# Fitting an antibody Fv to a plasmid stabilization protein

The starting design was an antibody Fv that sat across a patch of loops and strands on its target, a plasmid stabilization protein from Geoalkalibacter subterraneus.

Target sequence: MAHRIVWSPQALSDVEGIAEYIEQDSPFYARTVVARIVAATRNLVQFPMTGRVVPEMRDFAFREVFAFNYRIIYQVEETVVTIVAVVHGKRLLDTGCDE

Starting design: VH: QVQLQQSDAELVKPGASVKISCKASGYTFYIKLMHWVKQKPEQGLEWIGYINLNNGRTKYNEKFKGKATLTADKSSSTAYMQLNSLTSEDSAVYFCKMIGSRYWGQGTTLTVSS VL: DIVMTQSQKFMSTSLGNRVSVTCKASQNIDDGLAWFQQKPGQSPKTLIYSEGNDYSGVPDRFTGSGSGTDFTLTINNVQSEDLAEYFCQQYEESPLTFGGGTKLEIK

VH and VL mark the binder's heavy and light chains, each numbered sequentially rather than by an antibody scheme. Every structure and every effect on binding here was a computational prediction, with nothing measured.

The two chains met over the target stretch from M57 to R63. VH W47, VH K59, VL S94 and VL L96 surrounded target F60, while VH I31 and I99 lay against target M57 and F62. Polar contacts reached target R58, D59 and R63, and VH also touched the target's C-terminal tail. Each round made replacements in the running best, which at first was this design.

## The central loop and its surroundings

In round 1, the binder with VH I31Y, VH N52S, VL Y55L and VL S94I was predicted to bind far less avidly than the running best. VH I31 had nestled against target M57, F62 and V84, and VH N52 had grazed target Q75. VL Y55 had hydrogen-bonded to target R58, and VL S94 had touched target F60. The variant could not be placed reliably. Larger side chains may have crowded the hydrophobic contacts, but no single replacement could be blamed.

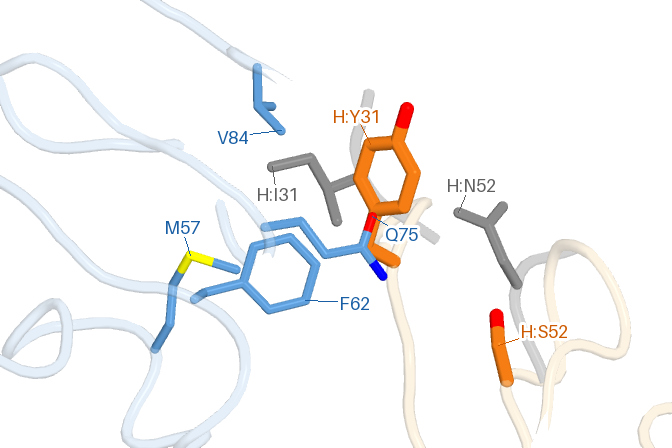
VH I31Y and N52S, with old side chains in gray, new ones in orange, and target M57, F62, Q75 and V84 in blue. Dashes in these pictures mark polar contacts in a single prediction; a bond that most other predictions lack is treated as absent in the text.

Round 2 combined VH R57I, VH Y103R, VL Y55F and VL S94T, which seemed in the model to strongly disfavor complex formation. The set removed the groups behind VH R57's salt bridge to target E77 and VL Y55's hydrogen bond to target R58. It also changed the residues resting on target E99 and F60. No dependable arrangement emerged to show which change mattered.

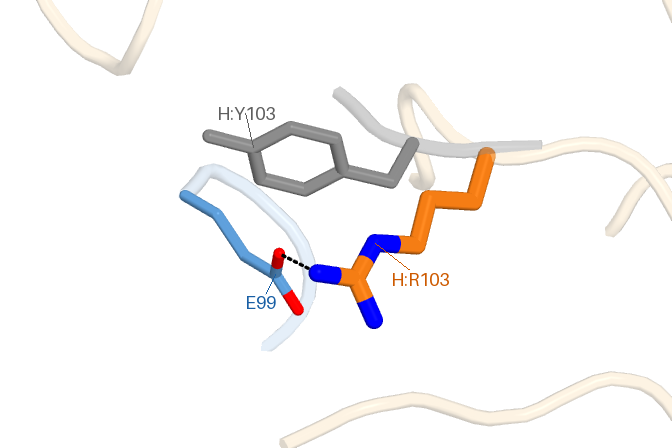
VH Y103R beside target E99.

With VH H35E alone in round 3, predicted binding suffered badly. The histidine had hydrogen-bonded to target D59. The new geometry was uncertain, but glutamate would put a negative charge next to that aspartate, making repulsion a likely explanation.

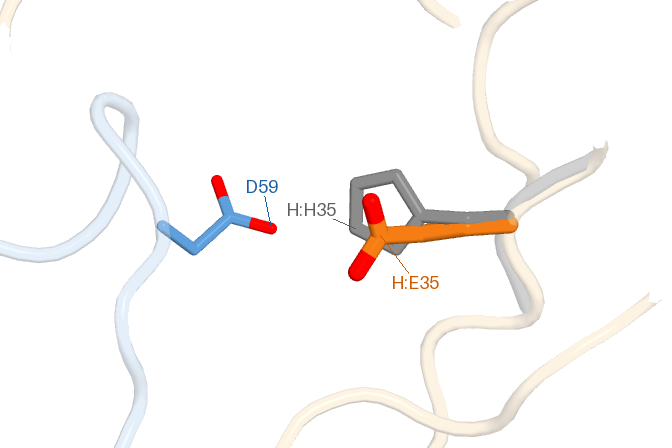
VH H35E near target D59, with the variant laid onto the earlier design's pose.

Under VL Y91I in round 4, computed binding was much worse. The tyrosine had lain against target V53 and R58 while its backbone hydrogen-bonded to that of target F60. Isoleucine has the same backbone groups, yet it gave no convincing complex, suggesting that the tyrosine side chain itself helped seat the loop.

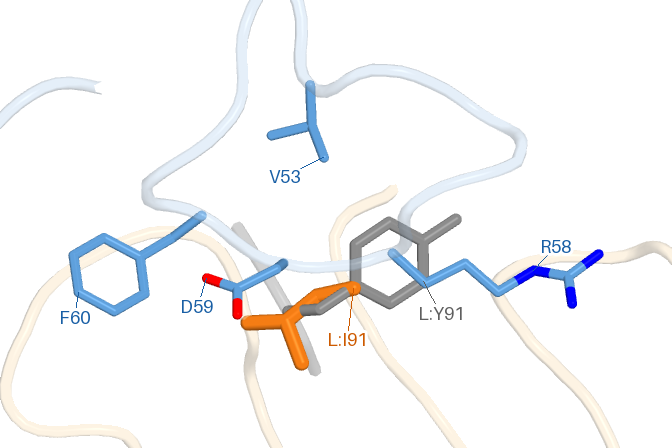
VL Y91I with target V53, R58, D59 and F60.

Applied to the running best in round 5, VH Y50N and VL S50N were predicted to disfavor binding. VH Y50 had only brushed target F60, A61 and Q75, as VL S50 had brushed target P55. Such light contacts did not explain the loss, and the asparagines could not be located with confidence.

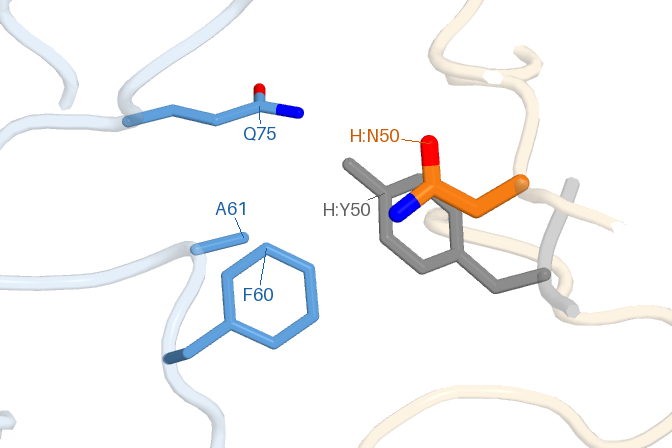
VH Y50N with target F60, A61 and Q75.

## Between the central loop and the tail

Round 6 tried VH F29Y, VH G100L, VL Y55R and VL Y91N, and the computed call was far worse. VH F29 had leaned on target M57, D94 and T95, and VH G100 had sat close to both loop and tail, where leucine may not have fitted. Both VL tyrosines had engaged target R58, which an incoming arginine could repel. Without a trustworthy structure, these remained guesses.

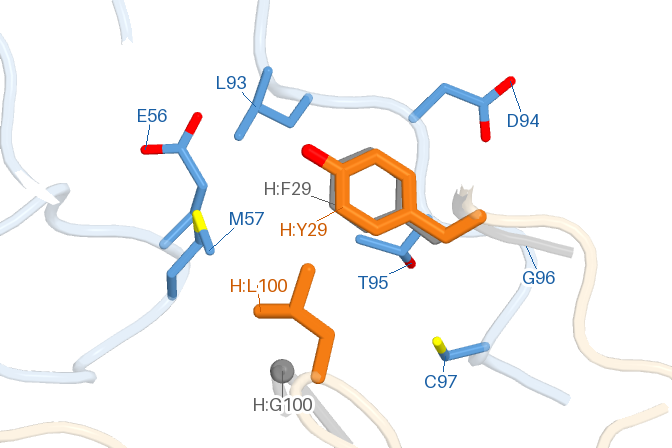
VH F29Y and G100L with target E56, M57 and the stretch from L93 to C97.

The round 7 binder, with VH S101G and VL Y55F, was expected to bind less avidly than the running best. VH S101 had skimmed target R58 and C97, and phenylalanine lacked the hydroxyl for VL Y55's bond to target R58. Neither new residue held a steady contact. Elsewhere, VH I99 came away from target D59 and F62, and a new salt bridge from VH K59 to target E78 apparently did not make up for the losses.

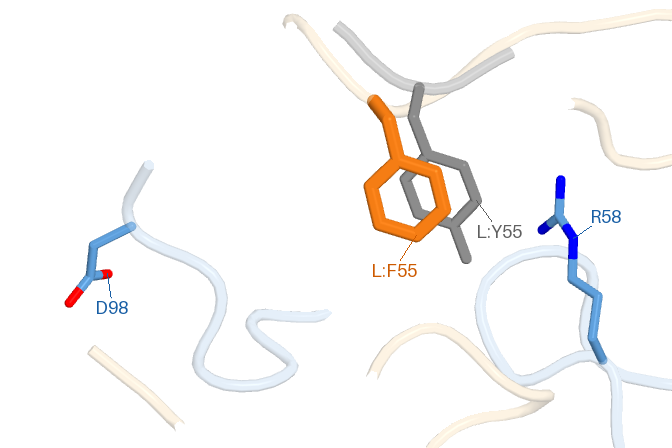
VL Y55F with target R58 and D98.

In round 8, VH Y103F seemed to leave modelled complex formation about unchanged, and it was not carried forward. Phenylalanine rested against target E99 as tyrosine had, so this hydroxyl probably contributed little.

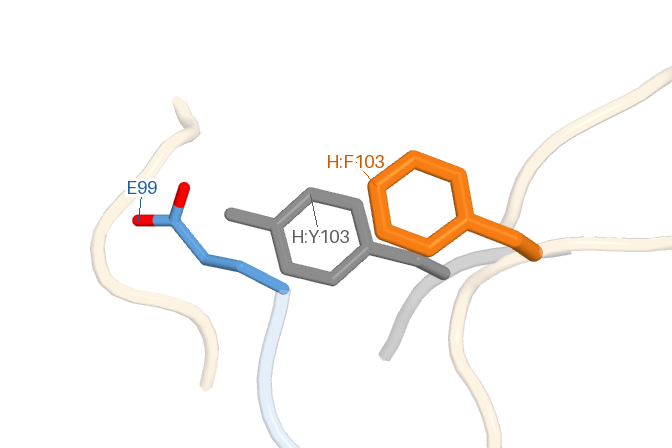
VH Y103F beside target E99.

When round 9 introduced VH F29Y, VH Y50F, VL E51R and VL Y55K, predicted binding suffered severely. The VH replacements added a hydroxyl by the target's tail and removed one near target F60. VL E51 had made no lasting contact, whereas VL Y55 had bonded to target R58. Extra positive charge near that arginine was a plausible problem, though the variant's placement was too doubtful to confirm it.

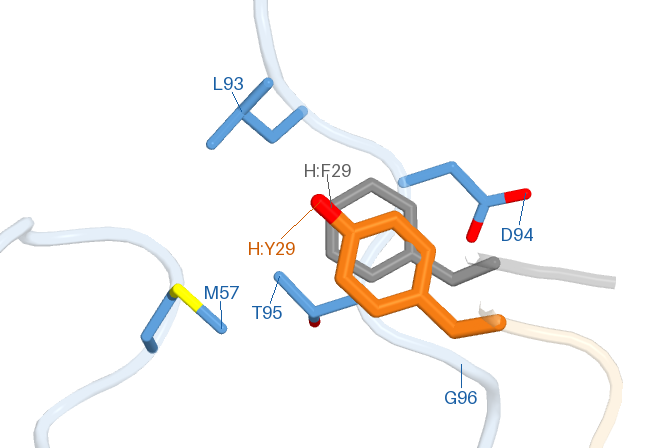
VH F29Y with target M57 and the stretch from L93 to G96.

## Side-chain packing around target F60, F62 and T95

Under VL S94L in round 10, modelled binding was far worse. The small serine had fitted against target F60, and leucine yielded no well-defined complex. Together with the earlier losing sets containing isoleucine or threonine here, this suggested little spare room beside the target's ring, even for a hydrophobic partner.

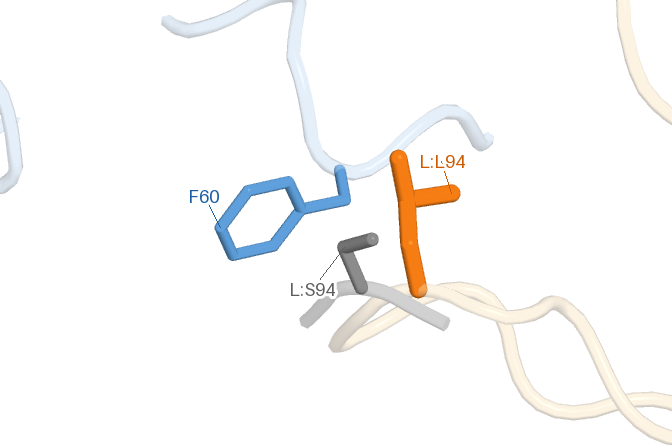
VL S94L beside target F60.

Applied alone in round 11, VH F29V disfavored binding in the prediction. Valine still touched target D94 and T95 but no longer reached target M57. VL E92 also lost its salt bridge to target R63, although VH R57 gained packing against target E77. Valine seemed to give up the ring's reach without offering a new interaction of its own.

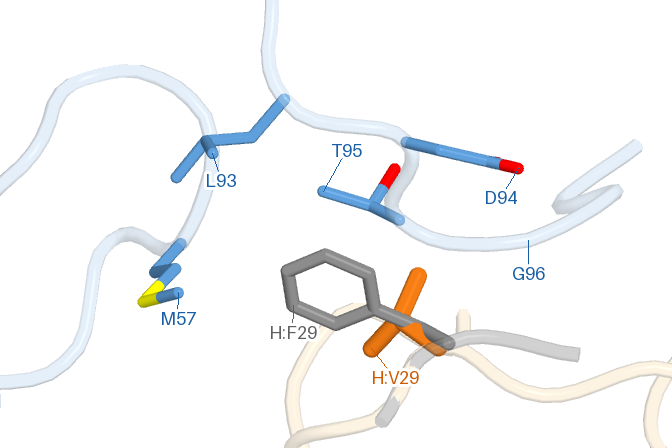
VH F29V with target M57 and the stretch from L93 to G96.

For VH S101F in round 12, the computed call was much worse. Serine had made only glancing contact with target R58 and C97, and the variant had no reliable binding position. The ring may have been too bulky there, since a lightly contacting residue need not have free space around it.

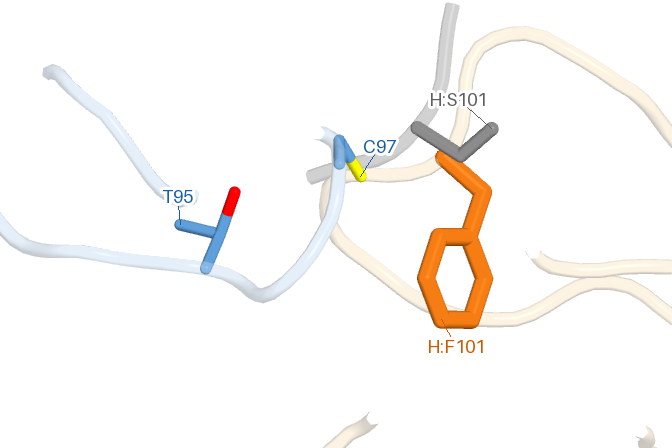
VH S101F with target T95 and C97.

In round 13, the binder with VH L33Y, VL Y55L, VL S56R and VL Y91Q was predicted to bind far less avidly. VH L33 had lain just within reach of target D59, F62 and Q75, and VL S56 had grazed target D98. The new contacts could not be established. Losing the VL Y55 and Y91 side chains beside target R58 was one possible cause, and crowding at VH 33 was another.

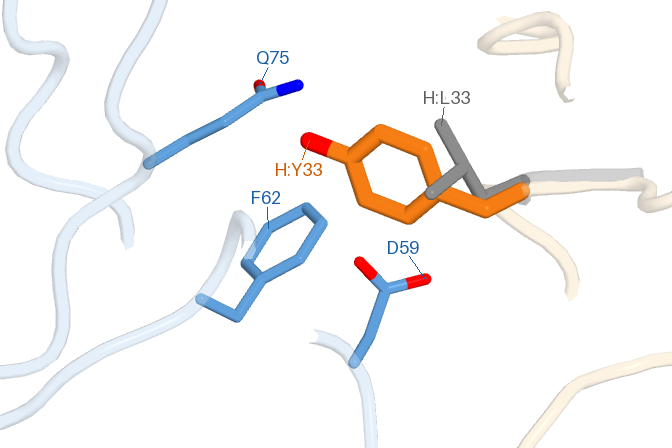
VH L33Y near target D59, F62 and Q75, with the variant laid onto the earlier design's pose.

## The VL face at target V53 and R58

Round 14 brought VH N52D, VL G32N, VL E51D and VL S94A, which together seemed to favor complex formation in the model. VL N32 now touched target V53, and VL D51 formed a salt bridge with target R58, where neither predecessor had held a steady contact. The shorter aspartate may have positioned its charge better than glutamate. VL A94 kept the contact with target F60, and VH D52 still only grazed target Q75. Credit could not be divided, and all four replacements entered the new running best.

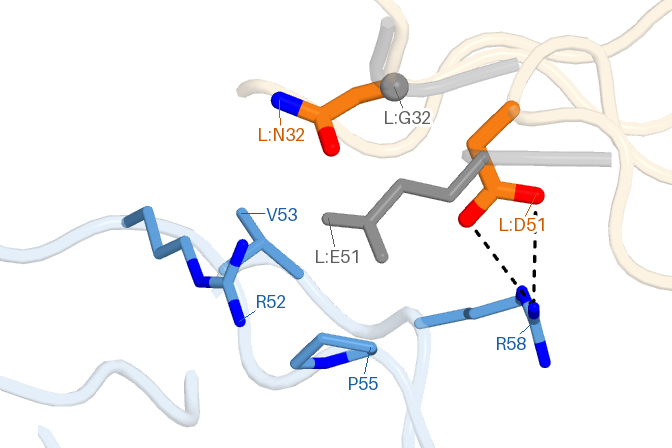
VL E51D and G32N with target R52, V53, P55 and R58.

With VH F29V and VL Y91R added to that design in round 15, predicted binding suffered heavily. VH F29 had been touching target D94 and T95, and VL Y91 had retained its contacts with target V53, R58 and F60. No credible arrangement remained. Valine had already hurt on its own, and arginine probably compounded that by replacing a ring with a positive charge beside target R58.

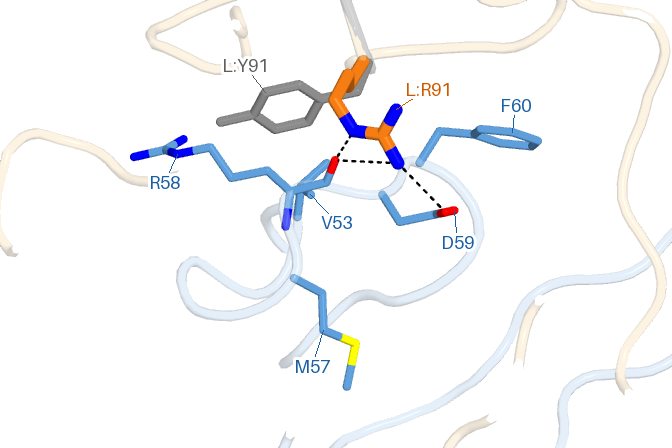
VL Y91R with target V53 and the stretch from M57 to F60.

## The VH rim

Under VH F29S and VL E93S in round 16, computed binding was better, and both joined the running best. VH S29 lay against target T95 and hydrogen-bonded to its backbone through both side chain and backbone. Phenylalanine had offered only packing, as had valine, which may explain why the two smaller residues fared differently. VL 93 barely reached target F60 before or after, but its lost charge could also have mattered. Elsewhere, VH L33 settled against target F62, and VH D52 drew near the like-charged target E77.

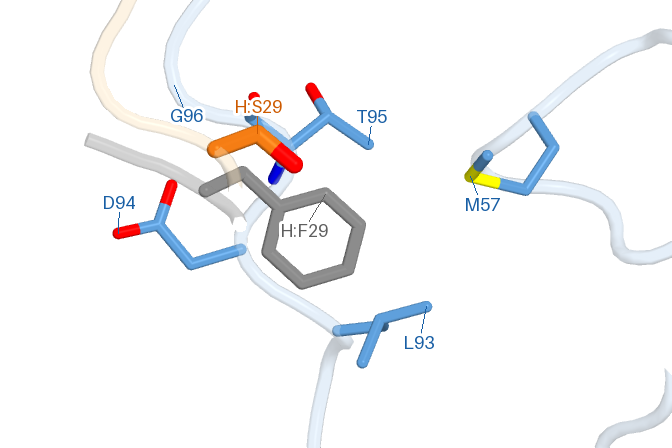
VH F29S with target M57 and the stretch from L93 to G96.

Applied to the running best in round 17, VH T58A was predicted to favor binding, and it was kept. Neither threonine nor alanine consistently touched the target. VL Y55 gained a contact with target E99, but the contacts did not explain how the replacement helped.

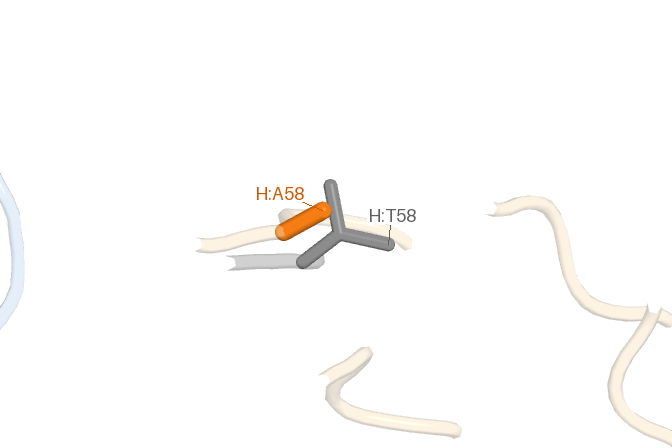
VH T58A, with no target residue close enough to be drawn.

## The whole interface

The overall best design carried VH F29S, N52D and T58A with VL G32N, E51D, E93S and S94A. It was predicted to bind far better than the starting design, and its interface was modelled with confidence.

Final design: VH: QVQLQQSDAELVKPGASVKISCKASGYTSYIKLMHWVKQKPEQGLEWIGYIDLNNGRAKYNEKFKGKATLTADKSSSTAYMQLNSLTSEDSAVYFCKMIGSRYWGQGTTLTVSS VL: DIVMTQSQKFMSTSLGNRVSVTCKASQNIDDNLAWFQQKPGQSPKTLIYSDGNDYSGVPDRFTGSGSGTDFTLTINNVQSEDLAEYFCQQYESAPLTFGGGTKLEIK

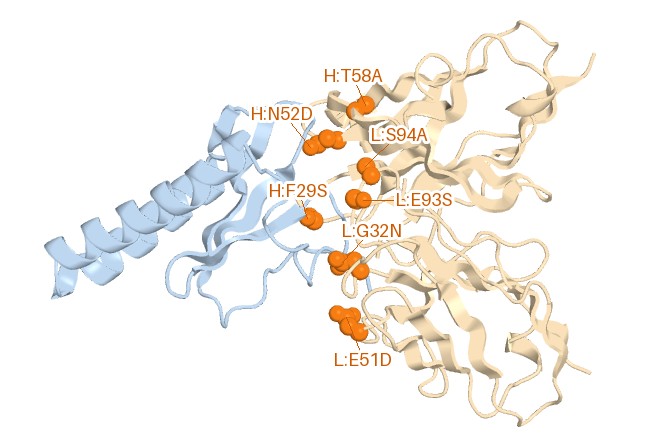
The whole final complex, with the target in pale blue, the binder in pale orange and side chains that differ from the start as orange spheres.

The predictions favored a close fit around the target's exposed hydrophobic residues. Target F60 was held by VH W47, Y50 and K59 with VL L96 and a small residue, serine or alanine, at VL 94. The aliphatic VH I31, L33 and I99 covered the patch formed by target M57 and F62.

Around that core, they favored matched polar partners. Target R58 sat among VL Y49 and Y91 and the acidic VL D51 and D54. Target D59 paired with VH H35, target R63 with VL E92, and target E77 and E78 with the basic VH R57 and K59. At the tail, the best design used serine at VH 29 to bond to the backbone of target T95, while VH 103 accepted either tyrosine or phenylalanine. Away from direct contact, alanine was preferred to threonine at VH 58.

The clearest things to avoid, by these predictions, were glutamate at VH 35, valine at VH 29, bulk at VL 94 or VH 101, and loss of the tyrosine at VL 91. Replacing VL Y55 or adding positive charge near target R58 also went with weaker predicted binding, although those changes were only ever tried alongside others.